A proline in one of the target's helices stood out at this site, with the starting binder's side chains gathered around its ring. The target was a dTTP/UTP pyrophosphatase from Oceanospirillales, and the binder a 75-residue minibinder. Every structure and binding outcome here came from computation, and nothing was measured.

Target sequence: MQYLYLASRSPRRRELLQQAGIPFRLIDIEVDESVLEDEAAADYVERLARDKARAGVASQGEAAQSAPVLAADTTVAEGTHILGKPETPAEAVDMLMHLSGREHTVYTGIAMALGDRLESRVVATRVCFASFRRADAERYVATGEPMDKAGAYGIQGFGGVLVERIEGSYSNVVGLPVYETATLAAEFGVACWQTETL

Starting binder: RSALEILYESIYRFFKKNIDKLTEEEVRQFRIQLRTLRKMVEKGEYTDFDLEAFEIQILRFFEKRPELADDYFNQ

The predicted pose of the binder on its target:
């Protein structure tokens, strides 16, 4: 039986891997998540996913040569504007009002590393928000749900009410594109749909 | 002491005393709240909405866990 190390604190990514039947063990890592000058959102998430995967390999030492490390990074972009996680409830409201009644793109970078091997993918999904008033955004933000999420919303939870339509991968918007992740994991020898080690 | 500092201290005291009684998800949510509040205290900039949002979150928590409310409201 084979498993991977998940270098992510996201409960949503844990749930998505469990649903795909990909066994994992958690590892804790930190990297500098600052956006580089003029960096495109797709490049940003791929760079961070790769940095996190490298940090995961480094943190495991010799053990990182026997099981691959999976890392991911998700951000929200409108045009060239990258929206990270809000720093305050008021900032979360401002982010939501910026997105209200508009389309934006959710990018997730995934990276997998085994020893010196490192592969990455970027997945993009278009998301269309309903029009809503500031008071509606305030009520949503008061739930606390937005505070650990890029763009100040989560499609899987209460924030699903804000989303009229998507074009692409639902799991990508949640935070881990399961098709691309399973495909990449298979290339590293980790099968999906394992039912006895969950 | 600012209203924000009082809120931070009240939540922190409750959390430290009761962490063993909280679920994994409840602990995660309190850690996010405390991290955010600490940063806001350090910057000294916040709005009335910021305070209201945290107060609402705390009240909703105690609606779900009324057996823990005395440790927060009765100091």

That proline was P89, touched by F49, D50, A53 and F54 of binder helix 3. Further along, I56 and Q57 met target residues A142 to G144. From binder helix 2, E24 and R28 formed salt bridges with the target's R14 and D148.

## Step 1: D50S+I56L

The D50S+I56L variant's predicted affinity fell sharply from that of the start. Binder S50 still touched target P89 but lacked the aspartate's hydrogen bond to the A90 backbone, and L56 lost hold of A142. Nearby contacts also shifted, and either substitution could have been responsible.

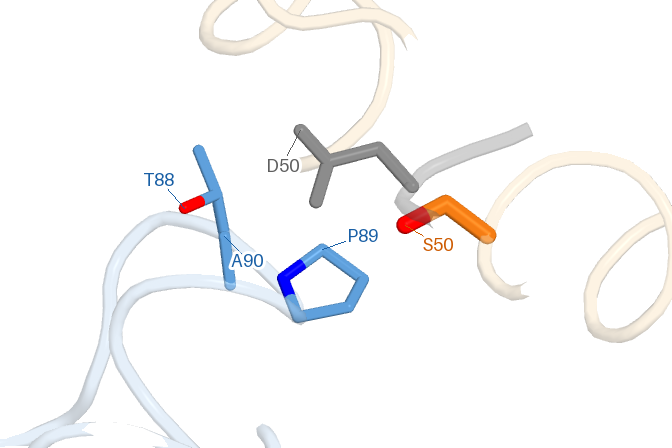
D50S near target T88, P89 and A90, with the old side chain gray, the new one orange and target residues blue. Each close-up shows one of several predicted models, with close polar atoms joined by dashes; the text follows the consensus of the predictions, so the two can differ.

## Step 2: A53D+I56Y

A53D+I56Y was expected to lower affinity greatly, and no reliable complex emerged. Binder A53 had rested on target P89, and I56 on A142. A charge against the proline ring or a bulky tyrosine against the alanine may have spoiled the fit.

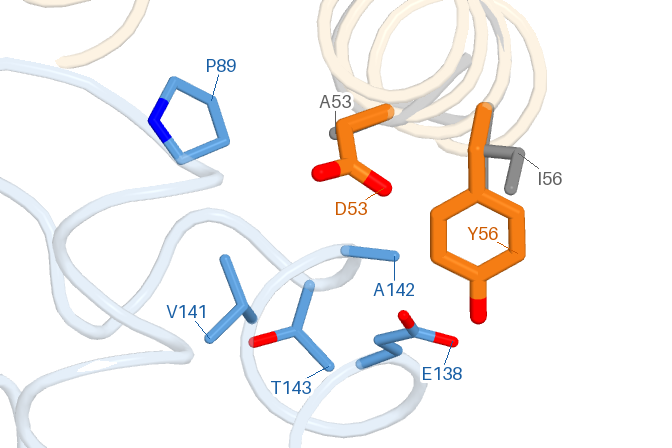
A53D+I56Y laid onto the earlier pose, near target P89, V141 and A142.

## Step 3: F49Y

F49Y made predicted binding stronger and became the current lead. The binder's ring kept its contacts with target P89, A90, V93, E138 and V141, while the tyrosine added a hydrogen bond to the E138 backbone. Its hydroxyl plausibly supplied a polar anchor without disturbing the packing.

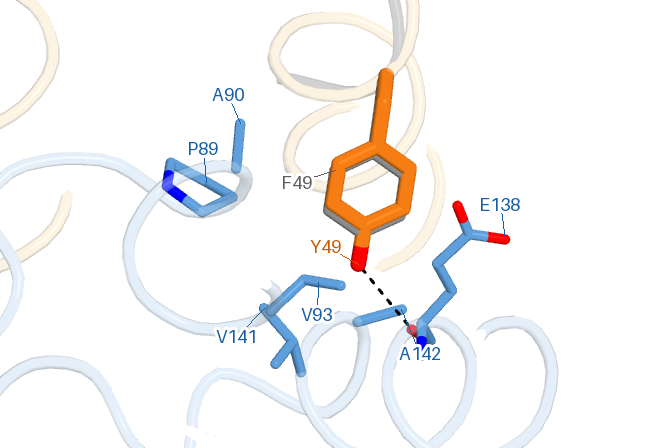
F49Y among target P89, A90, V93, E138 and V141.

## Step 4: A53I

The A53I variant's computed affinity dropped far below the current lead's. The isoleucine reached target A142 as well as P89, but binder Y49 lost V141, I56 lost A142 and Q57 lost T143. Despite new backbone hydrogen bonds elsewhere, the branched side chain seemed too large, displacing its neighbours.

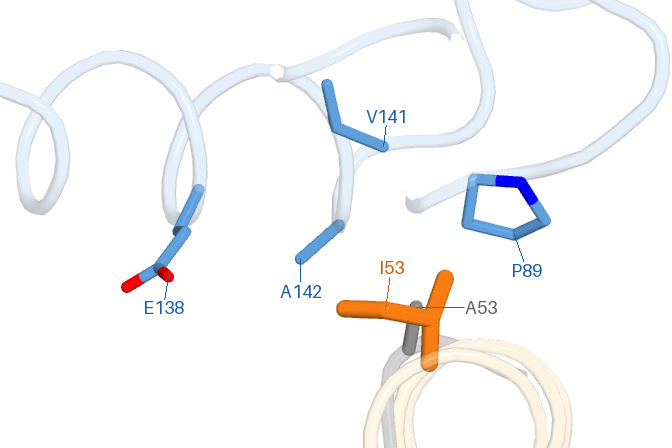
A53I beside target P89, V141 and A142.

## Step 5: Q29R+T36I

Q29R+T36I was expected to raise affinity, and both substitutions joined F49Y in the current lead. Binder Q29 had only grazed target G144, whereas the longer R29 hydrogen-bonded to the T143 backbone. T36 had brushed E87, T88 and M147, whereas I36 settled against M147, a suitably hydrophobic partner. The credit could not be divided between them.

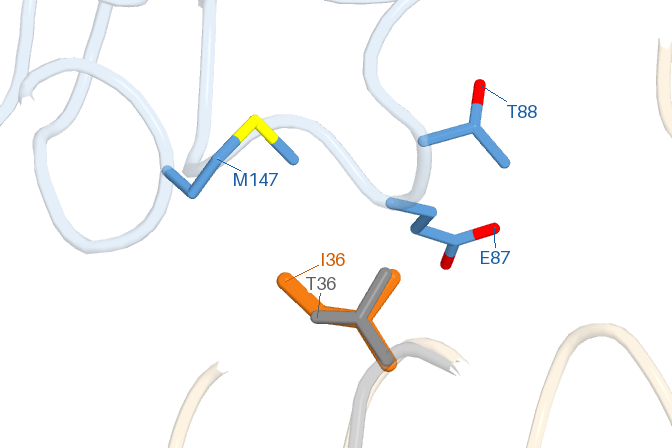
T36I near target E87, T88 and M147.

## Step 6: K43H+Y49I

K43H+Y49I made modelled binding much weaker. Binder H43, shorter than lysine and mostly uncharged, gave up the salt bridge to target E87. I49 touched only A90, losing the ring's broad packing and the hydrogen bond to E138. Both losses probably mattered, though they were not separated.

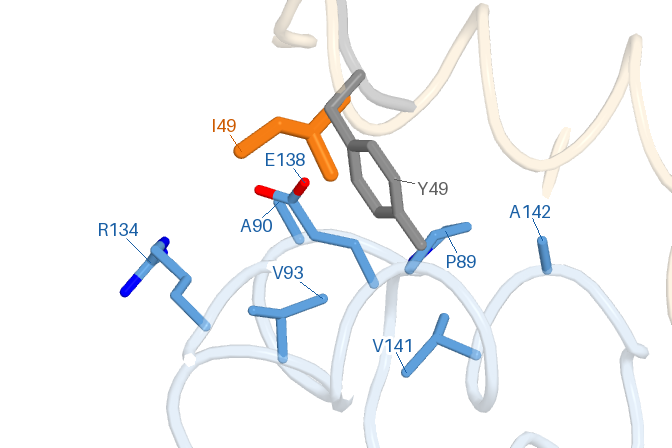
Y49I near target P89, A90, V93, E138 and V141.

## Step 7: D50F+I56F

The D50F+I56F variant's predicted affinity decreased steeply, and its placement was uncertain. Phenylalanine could not reproduce binder D50's side-chain hydrogen bond to target A90, and a ring at 56 may have crowded A142.

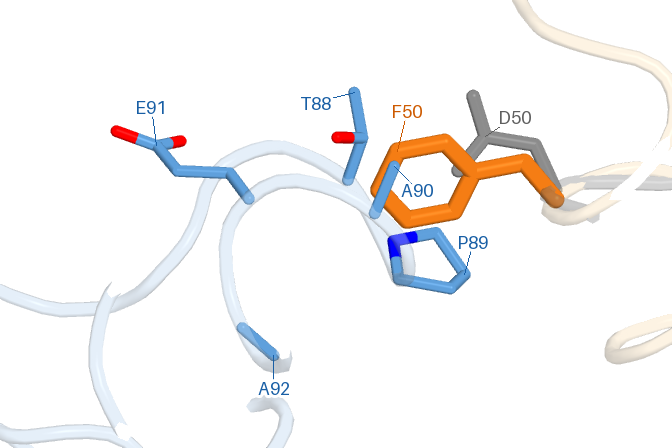
D50F laid onto the earlier pose, near target T88, P89 and A90.

## Step 8: F54Y

F54Y was expected to leave affinity about the same and was not kept. Either ring lay against target P89, suggesting that the hydroxyl was merely tolerated. Binder Y49 and Q57 gained contacts with A142, to no evident benefit.

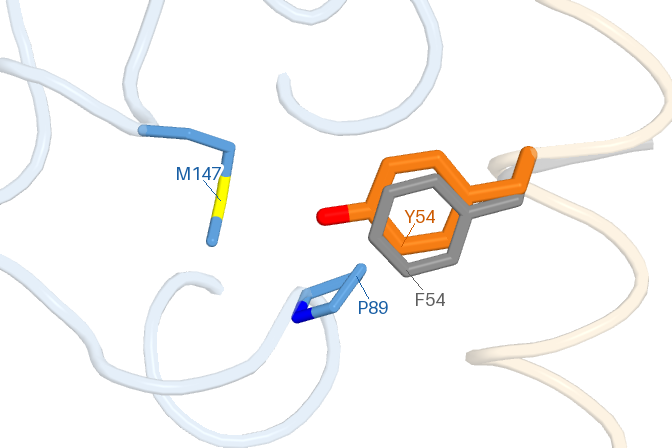
F54Y beside target P89 and M147.

## Step 9: M40H+Y49I

M40H+Y49I made predicted binding far weaker, leaving no dependable pose. The binder again lost its ring at 49, while a stiffer, more polar histidine replaced the methionine that had rested on target T88. Because Y49I had already featured in a large decline, M40H's own cost remained unclear.

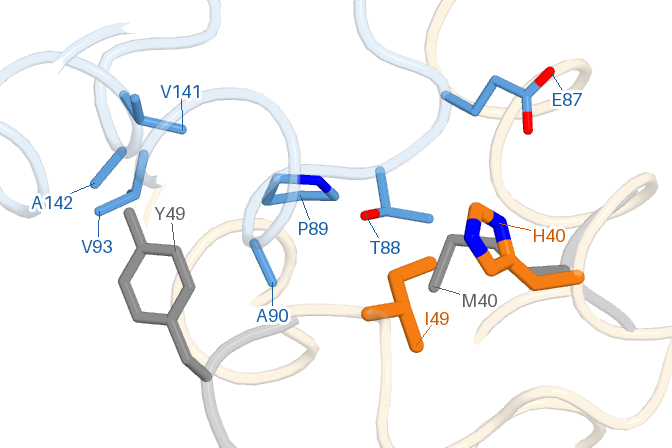
M40H+Y49I laid onto the earlier pose, near target T88, P89, A90 and V93.

## Step 10: R29Y

The R29Y variant's computed affinity decreased greatly. Binder R29's hydrogen bond to the target T143 backbone disappeared, and Y29 found no lasting partner. This single substitution suggested that arginine's flexible reach and hydrogen-bond donors suited the spot better than a rigid ring.

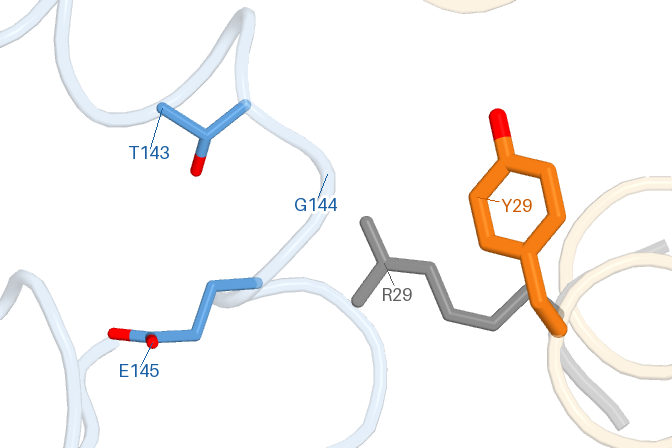
R29Y near target T143, G144 and E145.

## Step 11: A3P+Y49F

A3P+Y49F was expected to leave affinity roughly intact, so the current lead stayed. Binder position 3 made no steady target contact with either residue. F49 retained the tyrosine's packing but lost the hydrogen bond to target E138. The contacts did not explain why this cost so little after the gain in step 3, but the ring appeared to matter more than its hydroxyl.

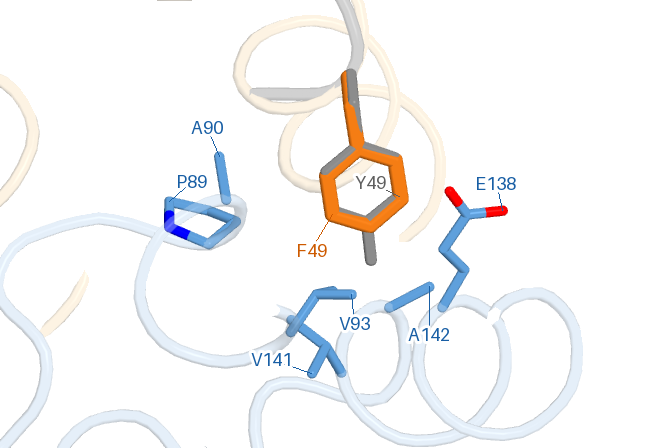
Y49F among target P89, A90, V93, E138 and V141.

## Step 12: D50R+A53M

D50R+A53M made modelled binding much weaker, with no convincing arrangement of the complex. Both binder positions had sat against target P89, and both became longer. Crowding was a plausible cause, as was losing D50's hydrogen bond to A90.

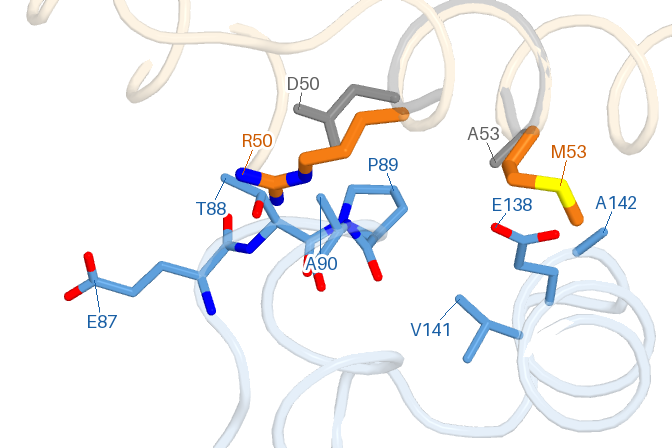
D50R+A53M laid onto the earlier pose, near target P89, A90 and A142.

## Step 13: R29K+I36K

The R29K+I36K variant's predicted affinity fell heavily, and it could not be placed reliably. Lysine kept the charge at binder position 29 but may have missed the target T143 backbone. At 36, it put a charge where isoleucine had made hydrophobic contact with M147.

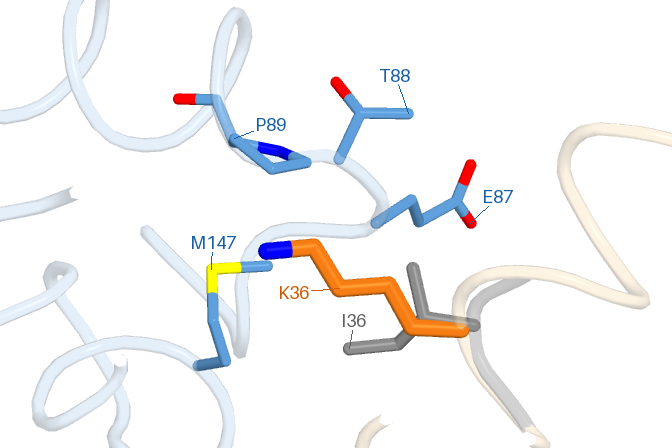
I36K laid onto the earlier pose, near target E87, T88 and M147.

## Step 14: I32D+R60H

I32D+R60H was expected to lower affinity substantially. Binder I32 had packed against target D148, so D32 brought two negative charges together. R60 had only skimmed T143, and H60 made no stable contact. Repulsion was the likelier cause, although it was not isolated.

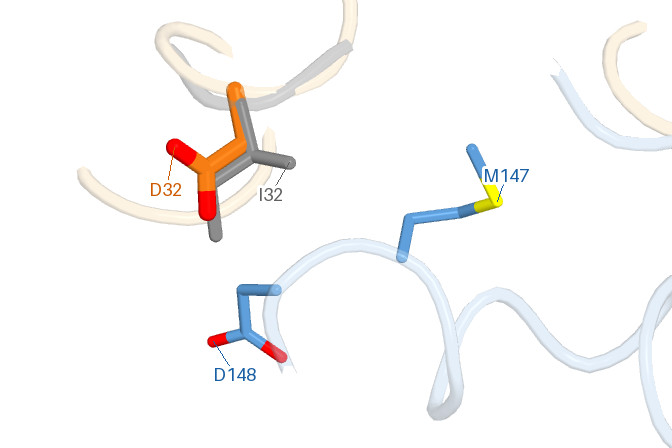
I32D beside target M147 and D148.

## Step 15: Y49K+F54M

Y49K+F54M made predicted binding far weaker and yielded no trustworthy pose. The binder lost both aromatic rings that had touched target P89. Lysine at 49 probably suited the largely hydrophobic patch around V93 and V141 poorly, while methionine's own effect was unknown.

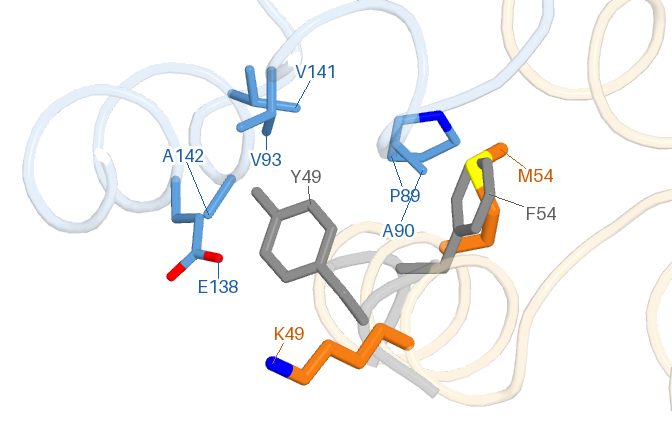
Y49K+F54M near target P89, A90, V93 and V141.

## The final design

The best design overall carried Q29R+T36I+F49Y. Its predicted binding was far stronger than the start's, and its interface was modelled with confidence.

Final binder: RSALEILYESIYRFFKKNIDKLTEEEVRRFRIQLRILRKMVEKGEYTDYDLEAFEIQILRFFEKRPELADDYFNQ

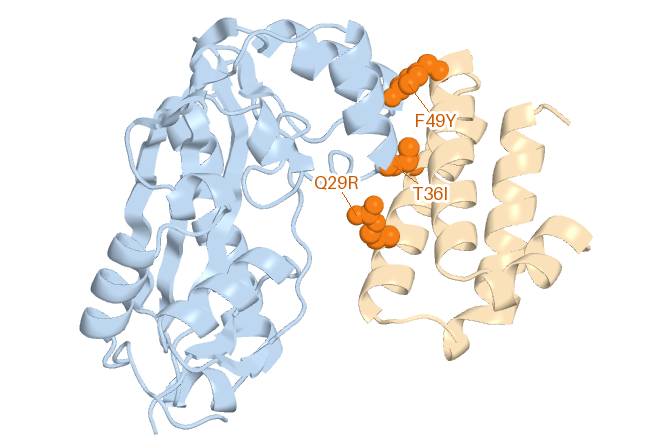
The final complex, with the target pale blue, the binder pale orange and side chains that differ from the start as orange spheres.

On binder helix 3, the predictions favored an aromatic ring at 49, preferably tyrosine, covering target P89, A90, V93, E138 and V141. Around P89, they favored a small alanine at 53 and either phenylalanine or tyrosine at 54. They also supported keeping D50 for the A90 backbone and I56 for A142, although these were changed only in pairs.

On binder helix 2, they favored arginine at 29 for the target T143 backbone. Evidence from paired substitutions pointed to hydrophobic side chains at 32, 36 and 40, against D148, M147 and T88, and to lysine at 43 opposite E87. Binder R28, paired with D148, and Q57, against T143 and G144, went untested.

The changes to avoid, by these predictions, were added bulk at 53, tyrosine at 29 and loss of the ring at 49, and probably also larger side chains at 50 or 56, a charge against target M147, or an acid facing D148.